Scientist: A helix-borne glutamate stands out at this site, offering both a charged side chain and a backbone to bond with. It belongs to an ArsR family transcriptional regulator from Halobacteria, possibly just one domain.

The target is: MSTSETVTSDTSPESGWEPVRELPPSAKLVAKVLEYNGSLTQSQLAEETLLPPRTVRYALSRLEEVGVVESRFSFADARKRIYSLTIE

The starting nanobody, numbered sequentially rather than by an antibody scheme, is: QVKLEESGGGLVQAGGSLRLSCAASERTSSRSSTAWFRQAPGAEREFVAVIHLSVDITYYADSVKGRFTISRDNAKVTVYLQMNNLKREDTAVYFCAVNVRYRRGGLIRFSIYWGQGTQVTVSS

Modelled complex:
């Protein structure tokens, strides 16, 4: 264990959520809903947030861009993407 | 089974204000969102604003940002839309909607409940 040359500022309790602070409220809402539900499709996110579908897509794009959200294809339906938080 | 009742609509001159209310028949989860939509004659229903009850995150359509404010009471059964500096293009039927989460068969599901709408008419 290094006693003096760690980059401890990158491990703060809020470091995983910090990129979300700079994002629009739509992205914050999408991230919060994913925190509650674990993983959701775009249509489920639109229903849960009540945001317009294109606003959800934009929010997800912003969240993926900063590394807070990831997606995978559903085994049950490969045309659907499932989104989840990478943090917390 | 959740019933929503909008109220507060009416006729107002341009530049005026109205406050809409959306009352739910029962308390919804603090994790739910409540939103306002509007529909002008011949147009598709469009998003206006949303509030997430537990964290007070709000989001507004660009056309109303700075003029409209969405809020809620502490009991989380009534959501308001304060509409200031109203313009002719704000004329529409305004609907509130809420998502309701429930568990069925071990899965989390949700339904969106809509109110019947309240007319807002902005005259010159």
């Amino acid at each position: 264990m290094s006693t003096s040359e760690t980059v401890t500022s990158d491990t703060s309790p809020e470091s995983g959520w910090e990129p979300v602070r700079e994002l629009p409220p739509s992205a914050k809402l999408v991230a919060k809903v994913l925190e509650y539900n674990g993983s959701l499709t775009q249509s489920q996110l639109a229903e849960e947030t009540l945001l317009p579908p294109r606003t959800v897509r934009y929010a997800l794009s912003r969240l993926e861009e900063v590394g807070v959200v990831e997606s995978r294809f559903s085994f049950a339906d490969a045309r659907k993407r499932i989104y989840s938080l990478t943090i917390e | 089974q959740v019933k929503l009742e909008e109220s507060g609509g009416g006729l107002v001159q341009a530049g005026g204000s109205l406050r809409l209310s959306c009352a739910a028949s029962e308390r919804t989860s603090s994790r739910s969102s409540t939103a306002w939509f509007r529909q002008a004659p011949g147009a598709e229903r469009e998003f206006v604003a949303v509030i997430h009850l537990s964290v007070d995150i709000t989001y507004y359509a660009d056309s109303v940002k700075g003029r409209f404010t969405i809020s809620r009471d502490n009991a989380k059964v009534t959501v308001y839309l304060q509409m200031n500096n109203l313009k002719r293009e704000d004329t529409a039927v305004y609907f509130c909607a809420v998502n309701v989460r429930y568990r069925r068969g071990g899965l989390i599901r949700f339904s969106i409940y809509w109110g019947q709408g309240t007319q807002v008419t902005v005259s010159s």

Colleague: That is the target's Glu48, which the binder's CDR3 meets, while CDR2 lies over the helices carrying Leu29 and Tyr36. Every structure and effect here is computed, with no experimental confirmation.

Scientist: What happens to binding with isoleucine 112 to leucine, in CDR3?

Colleague: It is predicted to go down, so the starting design remains the running best. Ile112 rests against the target's Glu47 and Leu50, whereas the mutant has no reliable pose. Both side chains are hydrophobic, so shape probably matters.

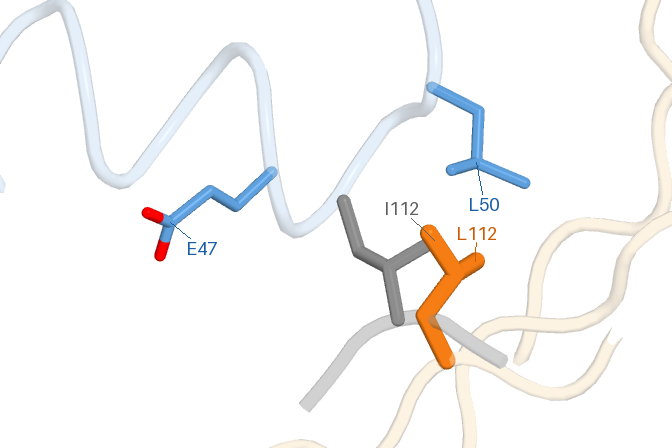
Isoleucine 112 to leucine beside target Glu47 and Leu50, with the old side chain gray, the new orange and target residues blue. Only one of the repeated predictions is pictured each time, with dashes for its possible hydrogen bonds; the text follows the consensus of the predictions, so the two can differ.

Scientist: Does arginine 101 to lysine, also in CDR3, leave binding unchanged?

Colleague: No, predicted binding goes up, making this the running best. Lysine keeps the hydrogen bond to the target's Asn37 but loses arginine's packing and salt bridge with Glu48. Those contacts don't explain the gain.

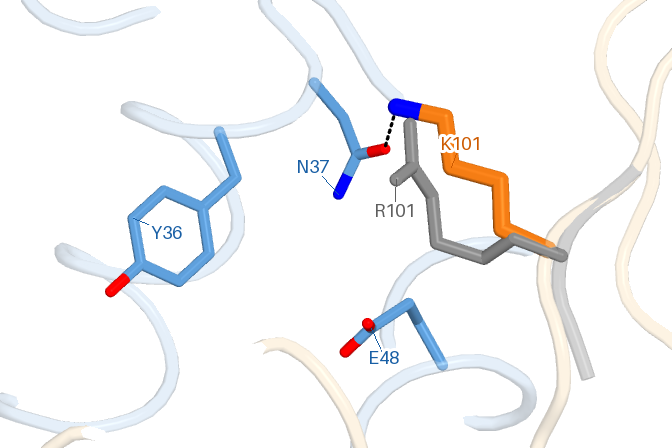
Arginine 101 to lysine near target Tyr36, Asn37 and Glu48.

Scientist: What does tyrosine 59 to aspartate do in CDR2?

Colleague: It weakens predicted binding greatly. The ring lies against the target's Ser26, Leu51 and Thr55, and the mutant finds no dependable pose. A short, charged group presumably cannot cover that surface.

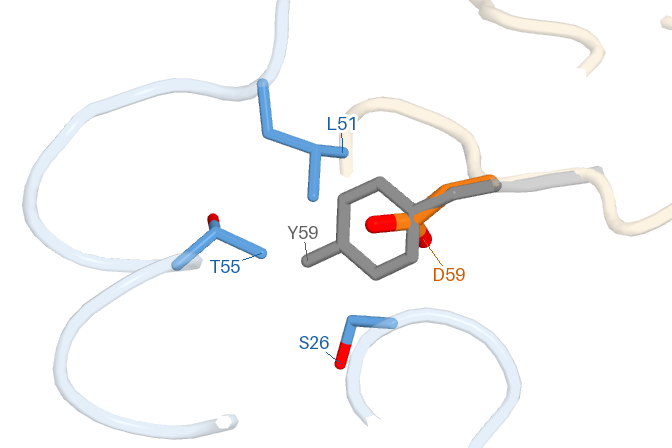
Tyrosine 59 to aspartate, overlaid on the earlier pose, with target Ser26, Leu51 and Thr55.

Scientist: Should a CDR1 mutant combining arginine 31 to tyrosine and serine 33 to arginine bind worse than the running best?

Colleague: Yes, far worse in the prediction. Arg31 touches the target's Tyr36, and Ser33 sits against Thr49 and Leu50. The mutant's placement is uncertain. Arginine may crowd serine's space, but neither replacement can be blamed alone.

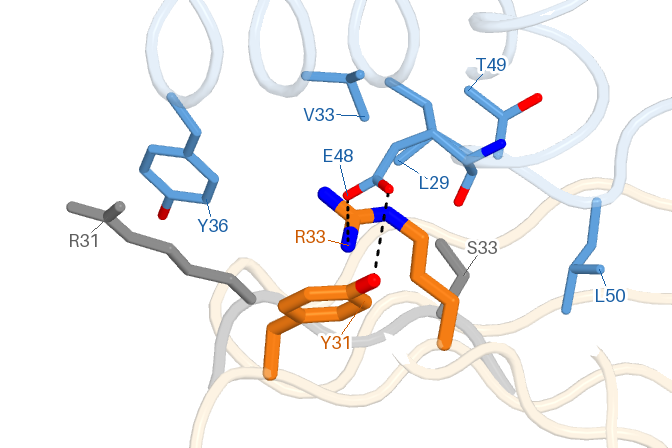
Arginine 31 to tyrosine and serine 33 to arginine near target Tyr36, Thr49 and Leu50.

Scientist: Is it true that phenylalanine 110 to tyrosine, in CDR3, leaves binding unaffected?

Colleague: No, computed binding rises, and this becomes the running best. Tyrosine keeps the packing on the target's Glu48, hydrogen-bonds to it and reaches Glu47. The binder's Ser32 and His52 also engage Glu48, while Arg31, His52 and Ser54 let go of Tyr36. The benefit may come from the hydroxyl or from that wider shift.

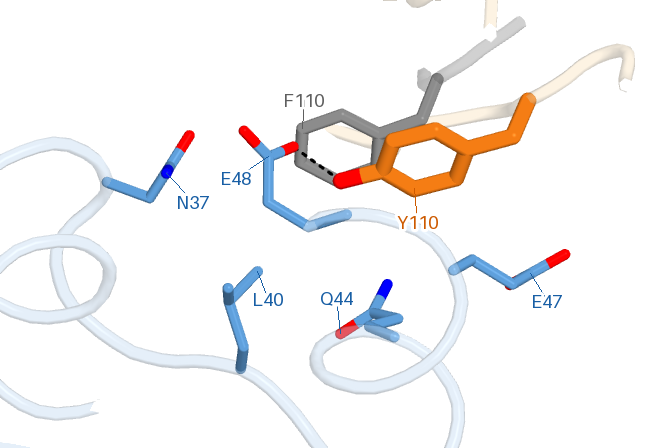
Phenylalanine 110 to tyrosine near target Gln44, Glu47 and Glu48.

Scientist: Is lysine 101 to glutamine likely to strengthen binding?

Colleague: No, it probably weakens it sharply. In the running best, Lys101 bonds to the target's Asn37 and now also forms a salt bridge with Glu48. Neutral glutamine only grazes them, and the binder's Ser32 and Ser33 lose their bonds to the Glu48 backbone. Positive charge seems useful here.

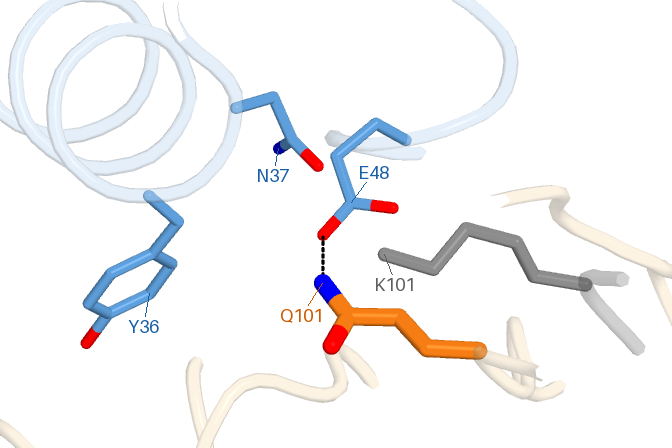
Lysine 101 to glutamine near target Tyr36, Asn37 and Glu48.

Scientist: How does binding respond to asparagine 99 to aspartate, in CDR3?

Colleague: It likely falls a long way. Asn99 hydrogen-bonds to the backbone of the target's Glu47 and Glu48 and touches Leu50, while the mutant has no trustworthy pose. Aspartate cannot donate those bonds, and the glutamates may repel it.

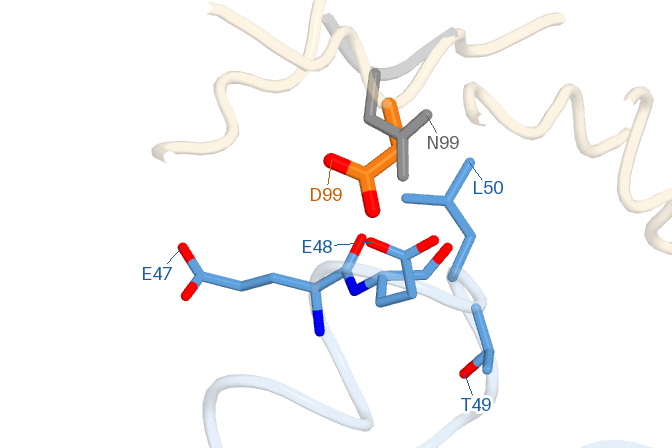
Asparagine 99 to aspartate, overlaid on the earlier pose, with target Glu47, Glu48 and Leu50.

Scientist: Does tyrosine 59 to phenylalanine leave binding unchanged?

Colleague: Yes, predicted binding is about the same, and the running best keeps tyrosine. Either ring covers the target's Pro25, Ser26, Leu51 and Thr55, so the hydroxyl looks dispensable.

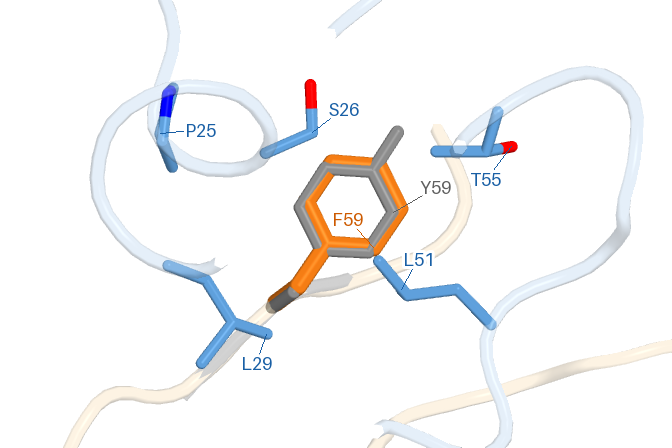
Tyrosine 59 to phenylalanine against target Pro25, Ser26, Leu51 and Thr55.

Scientist: What does isoleucine 57 to glutamate do in CDR2?

Colleague: It is expected to weaken binding severely. Ile57 nestles against the target's Leu29 and Lys32, and the mutant doesn't settle convincingly. A nearby lysine apparently cannot compensate for putting a charge against leucine.

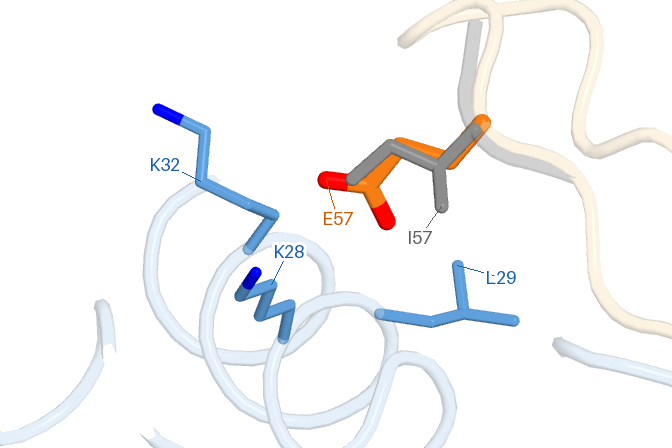
Isoleucine 57 to glutamate, overlaid on the earlier pose, with target Lys28, Leu29 and Lys32.

Scientist: Should we keep valine 55 to aspartate, in the same loop, or would it bind worse?

Colleague: It should bind far worse, by prediction. Val55 leans on the target's Lys32 and Tyr36, and no clear pose emerges with aspartate. Lysine's long hydrocarbon stem and tyrosine's ring may both prefer a nonpolar neighbor.

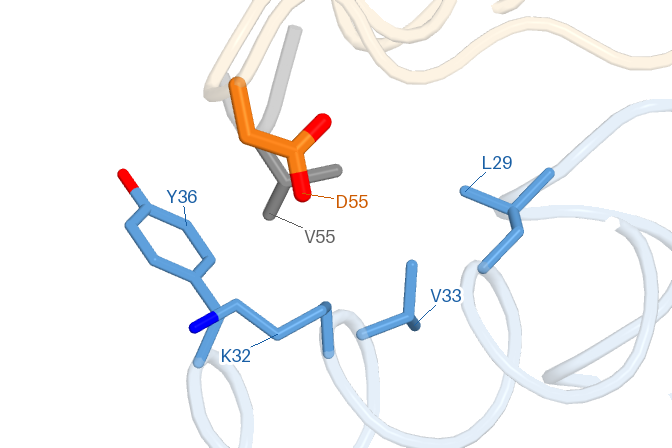
Valine 55 to aspartate, overlaid on the earlier pose, with target Lys32 and Tyr36.

Scientist: Would serine 33 to threonine leave binding unaffected?

Colleague: No, modelled binding drops steeply. Threonine keeps serine's bond to the target's Glu48 backbone and its packing on Thr49 and Leu50. However, the binder's Ser32 and His52 lose their bonds to Glu48, and contacts with Tyr36 return. The extra methyl may nudge the neighboring residues out of place.

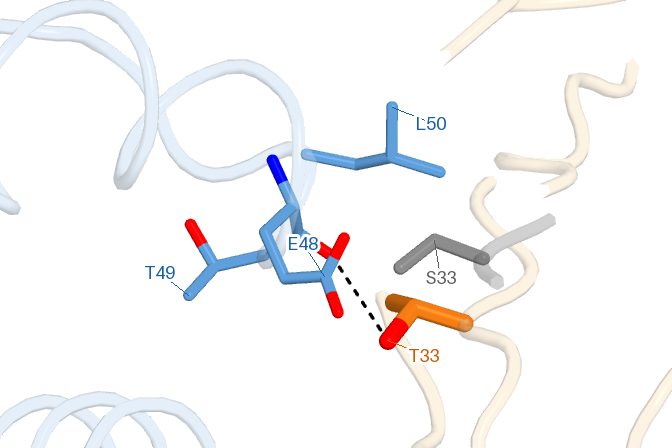
Serine 33 to threonine beside target Glu48, Thr49 and Leu50.

Scientist: Is isoleucine 57 to glutamate, together with lysine 101 to arginine, likely to strengthen binding?

Colleague: No, the prediction is much weaker binding. With no credible pose, neither position 57's packing on the target's Leu29 and Lys32 nor position 101's bonds to Asn37 and Glu48 can be traced. The glutamate is very damaging alone, so this says little about arginine.

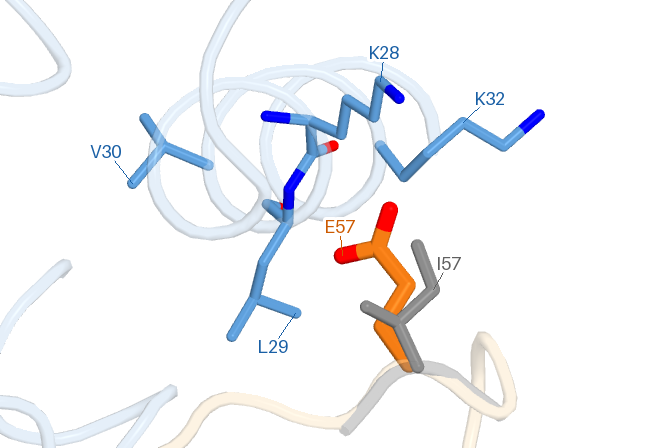
Isoleucine 57 to glutamate from the paired mutant, overlaid on the earlier pose, with target Leu29 and Lys32.

Scientist: What happens with alanine 35 to arginine, in CDR1?

Colleague: Binding likely goes far down. Alanine's methyl meets the target's Leu50, and the mutant cannot be placed reliably. There is probably no room for a long, charged side chain.

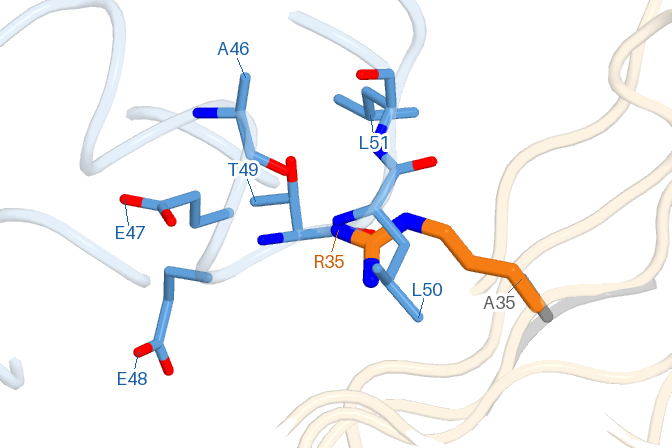
Alanine 35 to arginine, overlaid on the earlier pose, with target Thr49, Leu50 and Leu51.

Scientist: Does tyrosine 59 to lysine leave binding unchanged?

Colleague: No, computed binding falls heavily, with the pose in doubt. Lysine has length, but apparently cannot substitute for a flat, uncharged ring over the target's Pro25, Ser26, Leu51 and Thr55.

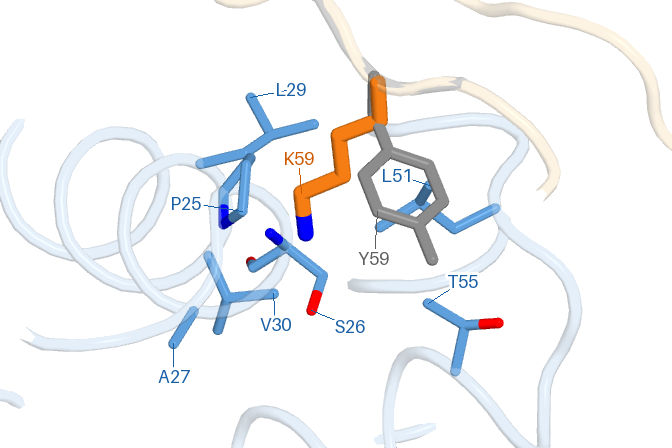
Tyrosine 59 to lysine, overlaid on the earlier pose, with target Pro25, Ser26, Leu51 and Thr55.

Scientist: What do tyrosine 59 to asparagine and tyrosine 110 to arginine do together?

Colleague: They weaken predicted binding greatly. One ring leaves the target's Leu51 patch, the other leaves Glu47 and Glu48, and no firm pose remains. Other polar replacements at 59 also fare badly, but the two effects cannot be separated.

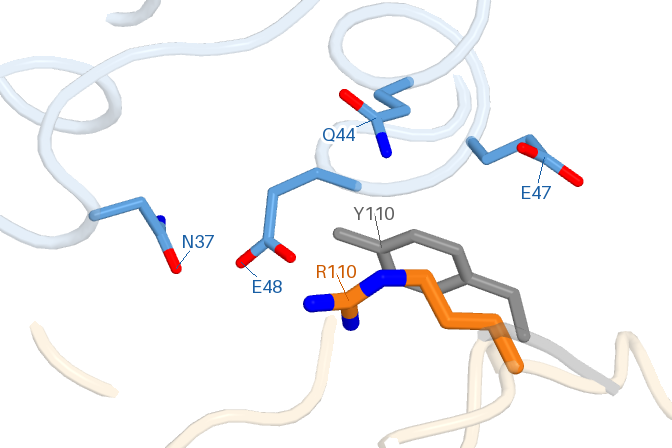
Tyrosine 110 to arginine from the paired mutant, overlaid on the earlier pose, with target Glu47 and Glu48.

Scientist: Should asparagine 99 to serine bind worse than the running best?

Colleague: No, it is predicted to bind better and takes over as the running best. Serine keeps the bond to the target's Glu47 backbone and the Leu50 contact, giving up the bond to Glu48. The binder's Ser32 now packs on Glu48, and its Ile108 backbone bonds to Gln44. A smaller neutral donor may let the loops sit closer.

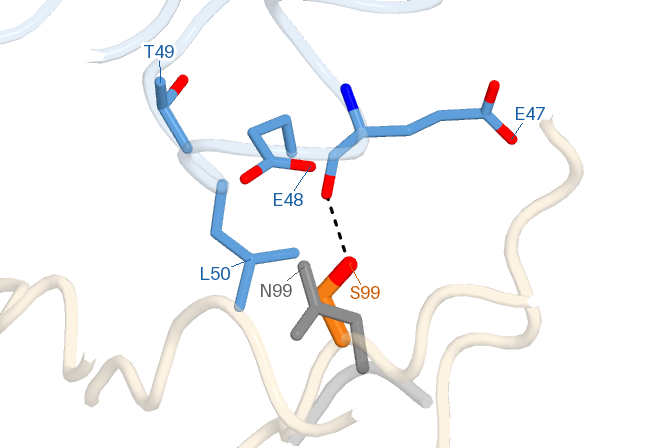
Asparagine 99 to serine beside target Glu47, Glu48 and Leu50.

Scientist: Is it true that isoleucine 57 to valine leaves binding unaffected?

Colleague: Yes, essentially unaffected in the model, so isoleucine stays. Valine loses touch with the target's Lys32 but holds Leu29, suggesting that the hydrophobic contact with leucine matters more.

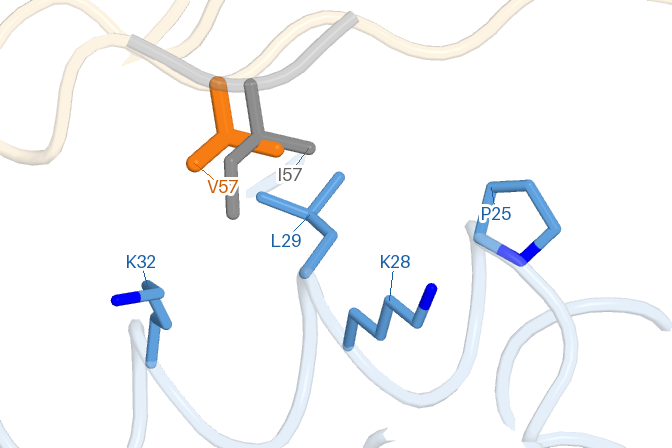
Isoleucine 57 to valine near target Leu29 and Lys32.

Scientist: Are serine 54 to arginine, in CDR2, and tyrosine 110 to phenylalanine likely to strengthen binding together?

Colleague: Yes, likely, and both enter the running best. Arginine keeps serine's contact with the target's Tyr36 and adds a hydrogen bond. Phenylalanine still packs on Gln44, Glu47 and Glu48, without tyrosine's bond. The binder's Ser33 gains a bond to the Thr49 backbone, while Lys101 loses its salt bridge. Neither replacement earns sole credit, though the hydroxyl at 110 appears optional here.

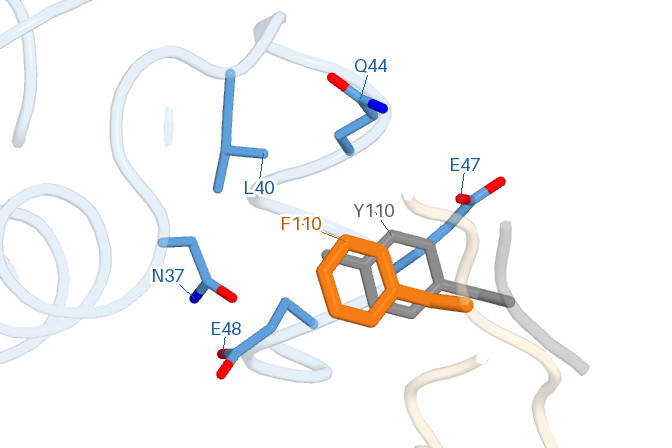
Tyrosine 110 to phenylalanine from the paired mutant, near target Gln44, Glu47 and Glu48.

Scientist: What happens with phenylalanine 110 to leucine?

Colleague: Predicted binding goes down, so phenylalanine stays. Leucine touches the same target residues, and the binder's Lys101 and Ser99 regain bonds to Glu48. Yet its Ser32, Ser33 and Ile108 lose hydrogen bonds to Glu48, Thr49 and Gln44, respectively. A ring may support that arrangement better.

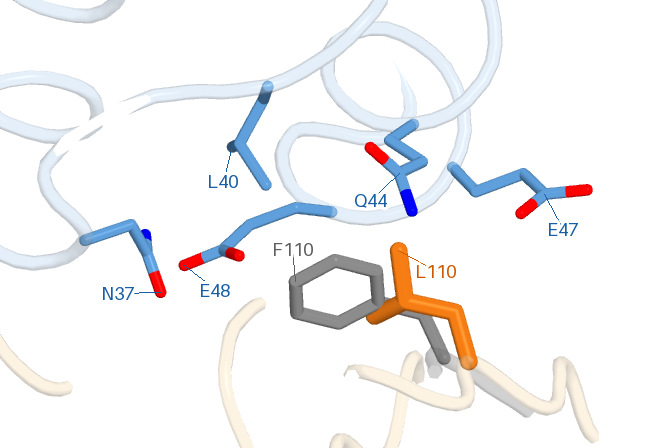
Phenylalanine 110 to leucine near target Gln44, Glu47 and Glu48.

Scientist: Which design comes out best overall?

Colleague: The one carrying serine 54 to arginine, asparagine 99 to serine and arginine 101 to lysine, with phenylalanine back at 110. It has a confidently modelled interface and is predicted to bind far better than the start.

Its sequence is: QVKLEESGGGLVQAGGSLRLSCAASERTSSRSSTAWFRQAPGAEREFVAVIHLRVDITYYADSVKGRFTISRDNAKVTVYLQMNNLKREDTAVYFCAVSVKYRRGGLIRFSIYWGQGTQVTVSS

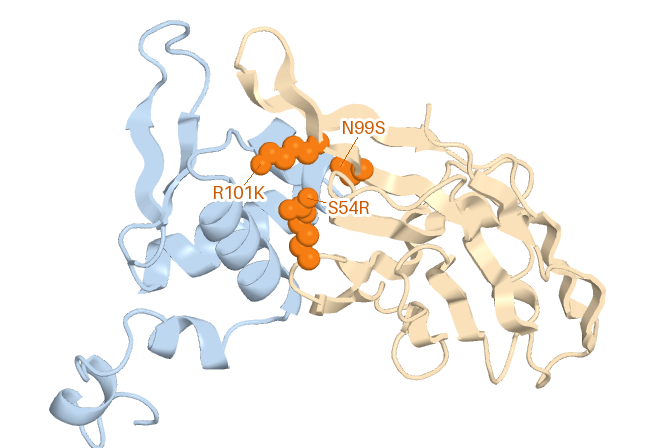
The final complex, with the target pale blue, the binder pale orange and side chains differing from the start as orange spheres.

Scientist: So what does this target want from a binder?

Colleague: Around the target's Glu47 to Leu50, the predictions favor small side chains: serines at binder positions 32, 33 and 99 bonding to the backbone, and alanine at 35. Nearby, His52 bonds to Glu48, and the models prefer an aromatic ring at 110, isoleucine at 112 and lysine at 101, facing Asn37.

Across the target's Pro25, Leu29, Lys32 and Leu51, they favor nonpolar cover: an aromatic ring at binder position 59, isoleucine or valine at 57, and valine at 55. Arginine at 54 suits Tyr36, though the evidence comes only from a paired mutant.

They disfavor acids at 55, 57, 59 and 99, lysine at 59, glutamine at 101, leucine at 110 or 112, and added bulk at 33 or 35.